Target, phosphocarrier protein HPr from Bacteria (possibly one domain of it): MTRKPHAQQPANGHAVVKDLTIVNRFGIHARPAALFVRTASQFACDIEVEKNGSTVSAKSIMGLLTLEGSQGSVIRIRARGADAKEAVAALQELIEKKFYED

Starting binder, a nanobody, with both chains numbered sequentially from their first residue: QVQLVESGGGLVQAGGSLRLSCAASGSTLSGRFVGWYRQAPGKQRELVAAIIDDEFAFYADSVKGRFTLSRDNAKNTVYLQMNSLKPEDTAVYYCNVDDRPEYWGQGTQVTVSS

The two are predicted to dock like this:
């Protein structure tokens, strides 16, 4: 039983990765992007969103707008940190509820 | 049908200030996403600042610390206070509710001279 006294942060490096499909009619325009950032910003973990080889922070409204996440697009959410599972679940719920849009 | 009227633009020297107004009729702005956008000649319209609900405001990096967005629900109006203006802030400024593909009006011209 050996305890590492020099706590390297492998424990909080647990990566949660999920592919999610954008389902609201108009996709990630400025209003959904703002909601996404607001939700992501409730969590301390590092959250990235990837589409078509481009990666942006989930906490950057300008970054999210550059992804052009239209209806039917698949985005990959990658979160690292102690609250990563909760963050991905919250973002998944937001997407599944169509950003509260018709 | 919501109608939005932008006002408050003008000619100002670099380092000066202007306050833009976005007044709505036909629907309330309270609690809704309101975005300020700008379009300079030969460039695409870009988001400058936005507020969602009454709690959460966003700013483009180029204006952060200089521009402040506020909401007056009693007047059904959103304001963009622009301080420390630079020539690169020269553009037509537009507001929009919920970022919907509605008619973009004429906007309000801001011209910053050096």
């Amino acid at each position: 039983m050996t305890r590492k006294p020099h706590a390297q942060q492998p424990a909080n490096g647990h990566a949660v990765v999920k592919d999610l499909t954008i389902v609201n009619r108009f996709g990630i325009h400025a209003r959904p992007a703002a909601l996404f950032v607001r939700t992501a910003s409730q969590f301390a973990c590092d959250i990235e969103v990837e589409k078509n080889g481009s990666t942006v922070s989930a906490k950057s409204i300008m970054g999210l707008l550059t992804l052009e996440g239209s209806q039917g697009s698949v985005i990959r959410i990658r979160a690292r940190g102690a609250d990563a599972k909760e963050a991905v679940a919250a973002l998944q719920e937001l997407i599944e509820k169509k950003f509260y849009e018709d | 049908q919501v109608q939005l009227v932008e006002s408050g633009g003008g000619l100002v020297q670099a380092g000066g200030s202007l306050r833009l107004s976005c007044a709505a009729s036909g629907s309330t702005l309270s609690g809704r996403f309101v975005g300020w956008y700008r379009q300079a000649p030969g460039k695409q319209r870009e988001l400058v600042a936005a507020i969602i609900d009454d709690e959460f405001a966003f700013y483009a990096d180029s204006v952060k610390g200089r521009f402040t967005l506020s909401r007056d629900n009693a007047k059904n109006t959103v304001y963009l206070q622009m301080n420390s203006l630079k020539p690169e802030d020269t553009a037509v400024y537009y507001c929009n509710v919920d970022d919907r593909p509605e008619y973009w009006g004429q906007g309000t011209q801001v011209t910053v001279s050096s």

The structures and the binding outcomes described here are all computed; none of them has been measured, so they should be read as a model's expectations and not as laboratory results.

The D99E mutant comes out behind the parent sequence in the prediction. D99 sits in CDR3, where its side chain hydrogen-bonds to the target's H29 and to the backbone of A30. E99 keeps both bonds and adds one to the backbone of R31, so the local contacts do not explain the loss. Elsewhere, framework residue L47 gives up its contact with the target's M62, which may contribute. D99 stays.

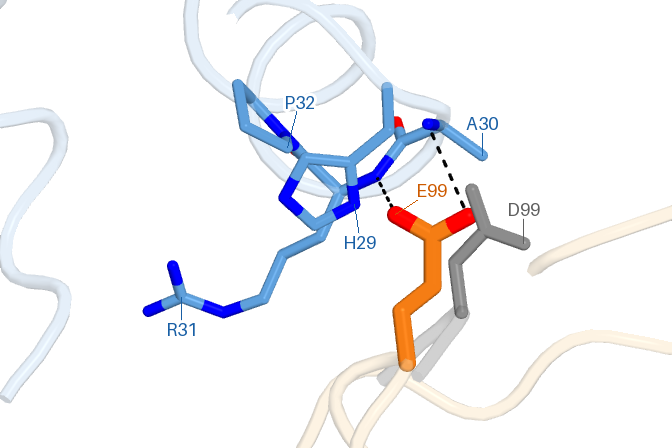
D99E in close-up, with the old side chain in gray, the new one in orange and target residues H29, A30, R31 and P32 in blue. Throughout, dashed lines are the polar contacts of just the one model drawn; a bond that most other predictions lack is treated as absent in the text.

The next mutant combines F33E in CDR1 with F56T and F58I in CDR2, and is predicted to be badly damaging. In the parent sequence, F33 lies against target residues A30, R31 and A34, F56 against R38, and F58 against A34, V37 and I61. The model finds no reliable placement for the mutant, so no new contacts can be read. Removing two aromatic rings, one in favor of a charge, probably strips away nonpolar contact, but the three effects cannot be separated. None is kept.

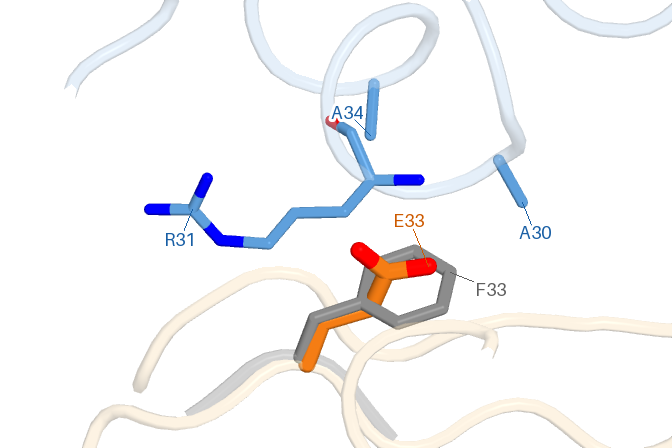
F33E laid onto the earlier design's pose, near target residues A30, R31 and A34.

I52F, D98L and D99P are made together, and the result is far inferior by the score. I52, in CDR2, had touched the target's L35; in CDR3, D98 had rested on R31 and D99 had bonded to H29 and the A30 backbone. Again the mutant has no trustworthy pose. Leucine and proline side chains cannot replace the acidic groups of D98 and D99, a likely part of the problem, though the share owed to each mutation is unknown. The parent sequence is unchanged.

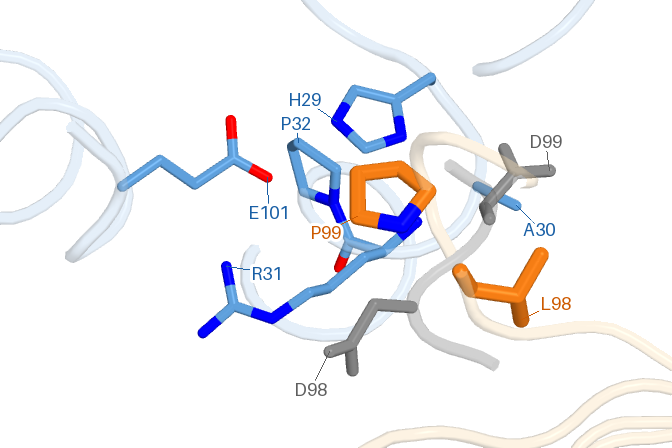
D99P and D98L laid onto the earlier design's pose, with target residues H29, A30, R31, P32 and E101.

F58G, a single mutation in CDR2, brings a large predicted loss. F58 fills a nonpolar patch formed by the target's A34, V37 and I61. Glycine has no side chain to put there, and the complex no longer settles into a dependable pose. The simplest inference is that this patch needs a hydrophobic side chain. F58 remains.

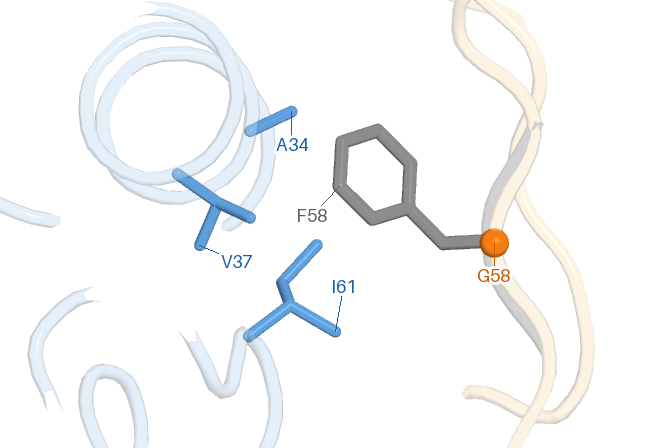
F58G laid onto the earlier design's pose, facing target residues A34, V37 and I61.

A57T, also in CDR2, comes out ahead in the prediction. Neither A57 nor T57 holds a steady contact with the target, so any benefit must be indirect. In the new model, the binder's D53 also rests against the target's R38, and D98 forms a salt bridge with R31. These shifts accompany the gain, but do not show how threonine causes it. T57 is carried forward into the new parent sequence.

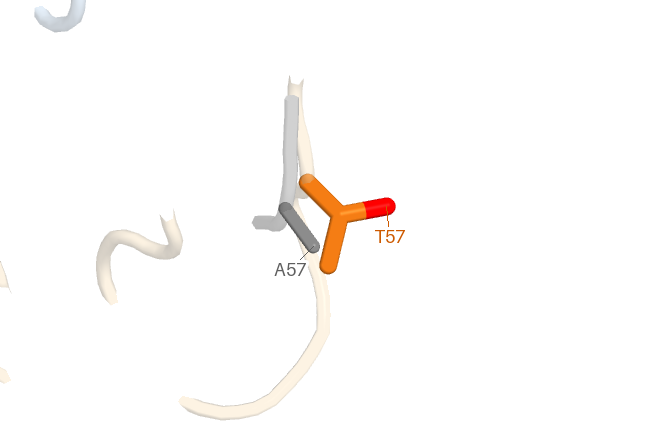
A57T in close-up, with no target residue near enough to be drawn.

The mutant carrying I52L, F58V and D99E together is predicted to be advantageous. L52 reaches the target's A34 and R38 as well as L35, V58 keeps the contacts of F58 with A34, V37 and I61, and E99 again adds a bond to the R31 backbone. The binder's D54 now forms a salt bridge with R38, and A60 meets M62, while F33 loses A34 and L47 loses M62. The extra charge pairing plausibly helps. D99E had come out behind on its own, in an earlier background, but here its effect cannot be separated from the other two. All three mutations join the parent sequence.

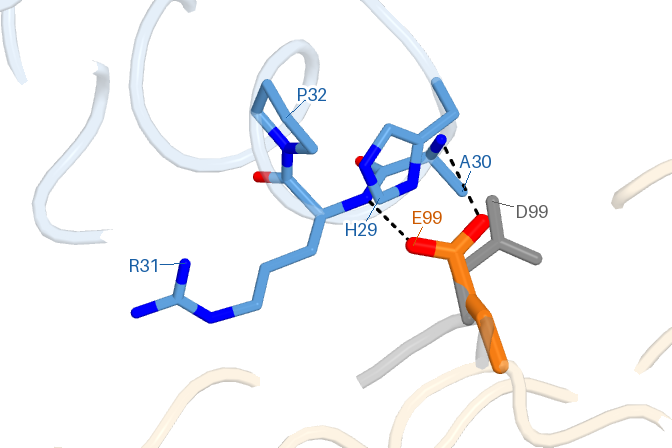
D99E within the triple mutant, with target residues H29, A30, R31 and P32.

V58A is far behind by the score. V58 had touched A34, V37 and I61 on the target; A58 reaches only I61. Alanine is still nonpolar but smaller, so it probably leaves the patch underfilled. The D54 contacts with R38, salt bridge included, disappear too, as does the contact between F56 and the target's S41. V58 is retained.

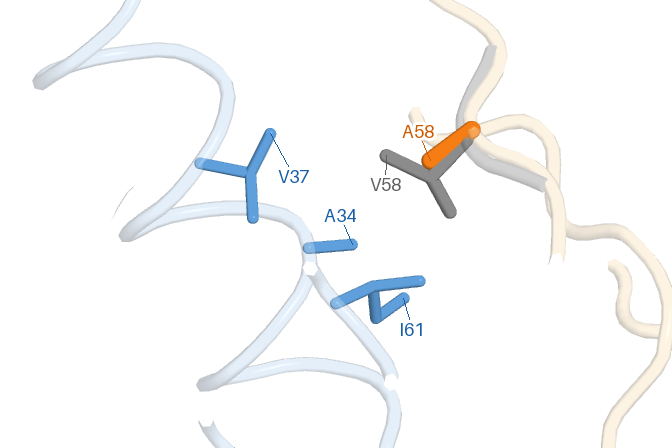
V58A in close-up, beside target residues A34, V37 and I61.

L52F is predicted to be strongly damaging. The phenylalanine still touches the target's L35 and R38, and it exchanges A34 for R31. F33 regains A34, yet D54 loses its salt bridge with R38 and F56 leaves S41. The larger ring may disturb its neighbors, outweighing the contacts it makes itself. L52 stays in place.

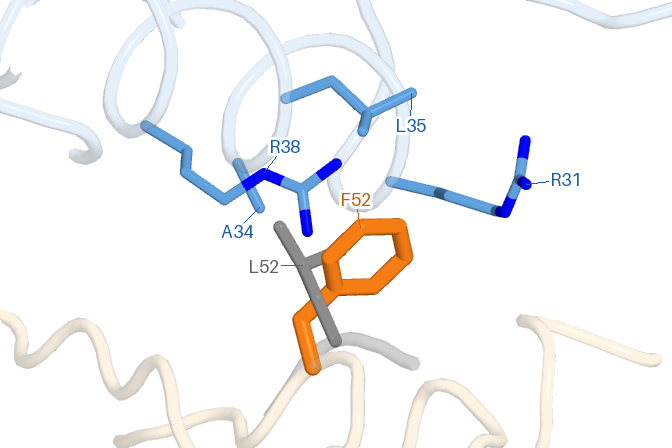
L52F in close-up, with target residues R31, A34, L35 and R38.

D53I gives a plain predicted loss. D53, in CDR2, forms a salt bridge with the target's R38, whereas I53 has no steady contact at all. Isoleucine carries no charge to pair with arginine, which is the likely reason. F56 also lets go of S41. The parent sequence keeps D53.

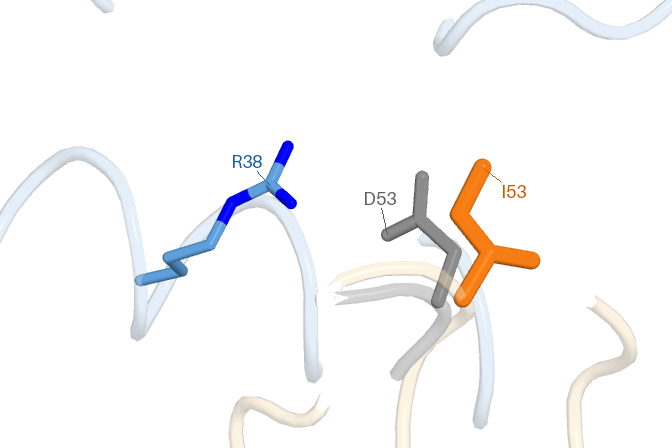
D53I in close-up, next to target residue R38.

D54W, one position along, is much inferior by the score. D54 both rests on the target's R38 and pairs with its charge; the tryptophan finds no steady contact. Its greater size does not make up for the missing negative charge, it seems. F56 loses S41 and V58 loses V37 as well. D54 is kept.

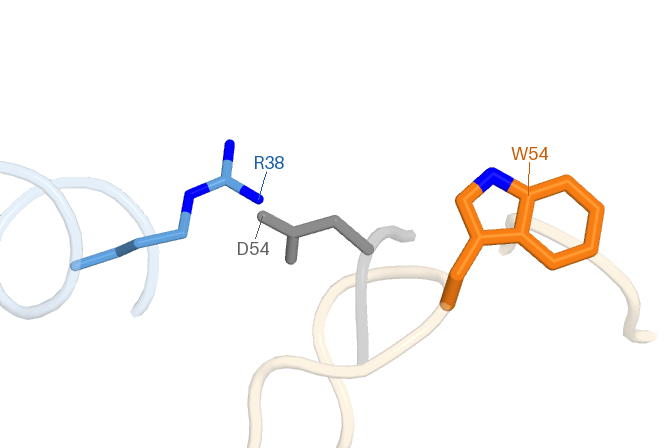
D54W in close-up, near target residue R38.

L52H falls far behind in the prediction. Of the three target residues that L52 touches, H52 holds on to L35 alone, losing A34 and R38. Histidine is more polar than leucine and probably suits this mostly nonpolar contact less well. The D54 salt bridge with R38 and the F56 contact with S41 vanish too. Leucine remains at 52.

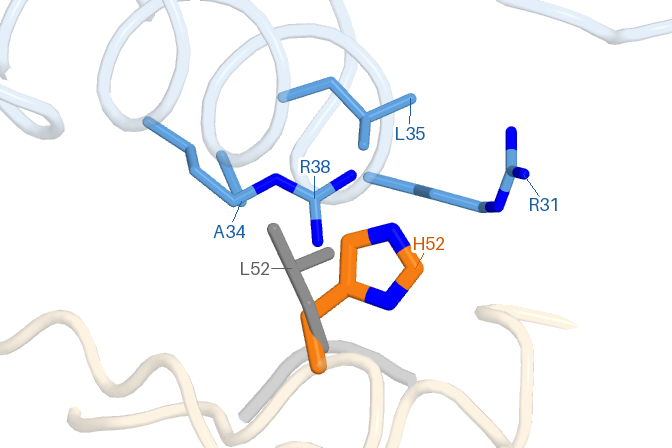
L52H in close-up, with target residues R31, A34, L35 and R38.

Y59E, at the edge of the contact in CDR2, is predicted to be damaging, though not on the largest scale. Y59 only grazes the target's I61, and E59 does the same, so the direct contact says little. What changes lies nearby: D54 no longer rests on R38, though its salt bridge survives, and F56 loses S41. Why glutamate would cause this is unclear. Y59 stays.

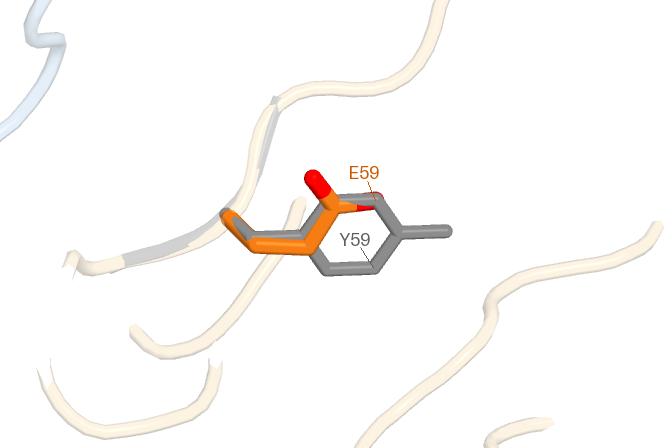
Y59E in close-up, with no target residue near enough to be drawn.

F33L brings a large predicted loss. F33 lies against the target's A30 and R31 from CDR1. With leucine there, the model no longer offers a reliable pose. Leucine is hydrophobic too, so greasiness alone seems insufficient; the aromatic ring, with its larger flat surface, may be what matters. F33 is left as it was.

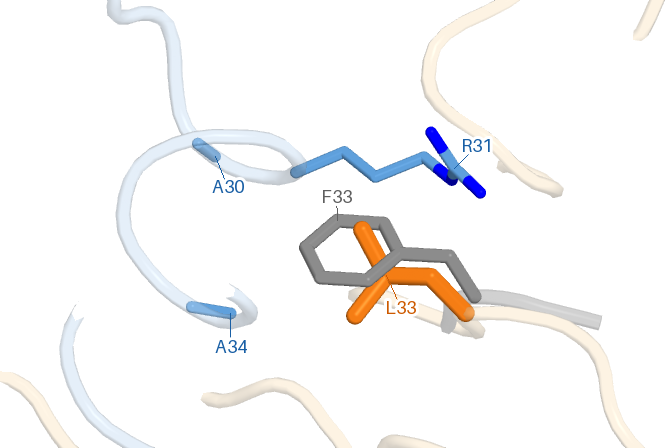
F33L in close-up, beside target residues A30, R31 and A34.

E55D, in CDR2, is superior by the score. Neither E55 nor D55 has a steady contact with the target, and no contact changes elsewhere. The mutation keeps the negative charge and shortens the side chain, but nothing at the interface explains the gain. D55 enters the parent sequence.

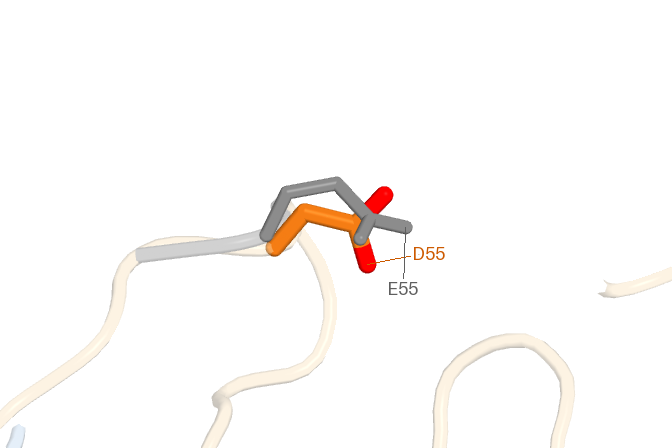
E55D in close-up, with no target residue near enough to be drawn.

F56Q is predicted to be highly damaging. F56 spans the target's V37, R38 and S41. Q56 gains a hydrogen bond to R38 but touches nothing else, and D54 no longer rests on that arginine. One polar bond apparently does not repay the lost hydrophobic surface. The parent sequence retains F56.

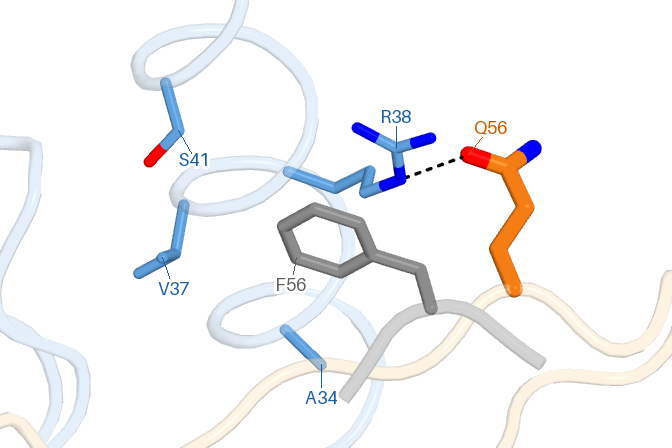
F56Q in close-up, with target residues A34, V37, R38 and S41.

D54L, F56N and E99D, tried together, come out far behind. They remove the charge of D54 that pairs with the target's R38, the ring of F56 that covers V37, R38 and S41, and the longer acid at 99 that reaches H29, A30 and R31. No dependable pose results. Losing the charge and the ring would fit the earlier single mutants at 54 and 56, but the part played by E99D stays hidden. All three are dropped.

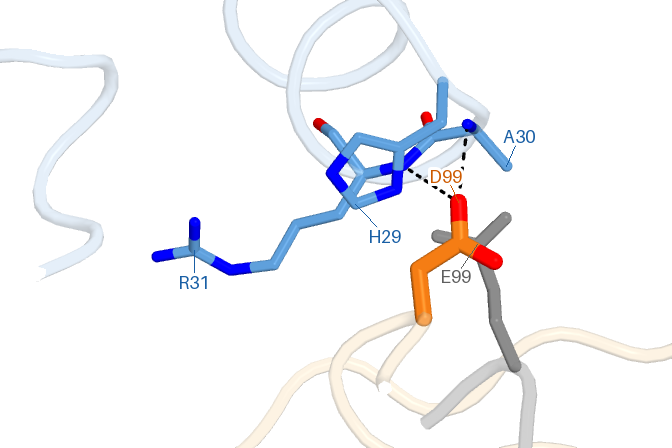
E99D within the triple mutant, near target residues H29, A30 and R31.

L52I carries a large predicted loss. I52 touches the same target residues as L52, namely A34, L35 and R38, and F33 even regains A34. However, D54 loses its salt bridge and its contact with R38, and V58 loses A34. The two side chains are equal in size and differ in branching, so shape may be what upsets the neighbors. L52 is kept.

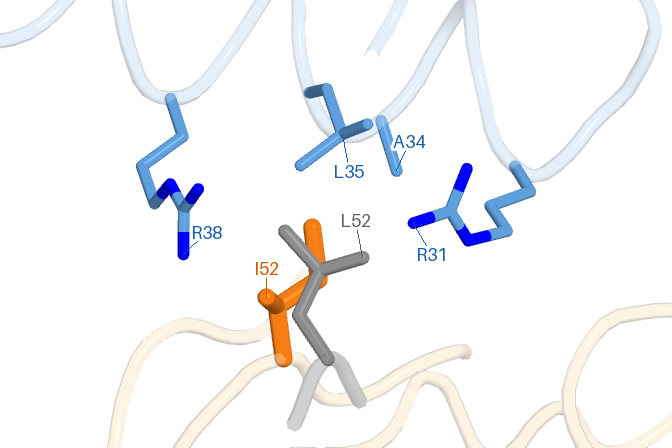
L52I in close-up, with target residues R31, A34, L35 and R38.

The overall best design is therefore the parent sequence carrying I52L, E55D, A57T, F58V and D99E, predicted to be far better than the starting binder: QVQLVESGGGLVQAGGSLRLSCAASGSTLSGRFVGWYRQAPGKQRELVAAILDDDFTVYADSVKGRFTLSRDNAKNTVYLQMNSLKPEDTAVYYCNVDERPEYWGQGTQVTVSS

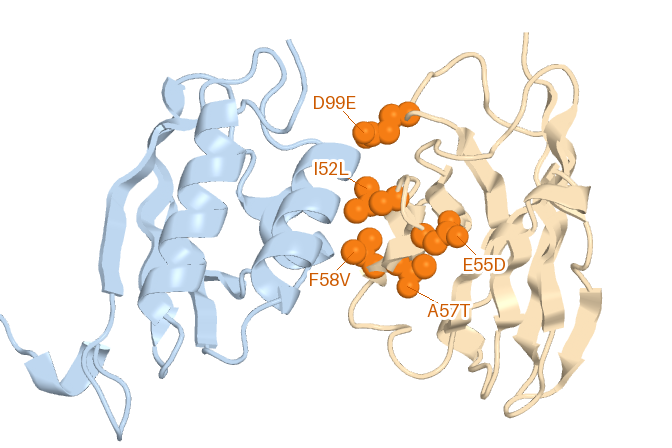
The whole modelled complex, with the target in pale blue, the binder in pale orange and the side chains that differ from the start as orange spheres.

For this target, the predictions favor a hydrophobic core flanked by acids. Position 33 wants phenylalanine against A30 and R31; leucine fails there. Position 52 wants leucine, since phenylalanine, histidine and isoleucine all cost the D54 salt bridge. Position 58 needs a nonpolar side chain with enough bulk for A34, V37 and I61: valine serves, while alanine and glycine fall short. Position 56 favors phenylalanine over polar glutamine. Aspartates at 53 and 54 suit the positive charge of R38, and uncharged replacements are best avoided. An acid at 99 reaches H29 and the A30 backbone, but the choice between aspartate and glutamate remains open, because glutamate lost alone and won only in company. T57 and D55 are favored without touching the target, a reminder that contacts do not explain every predicted gain.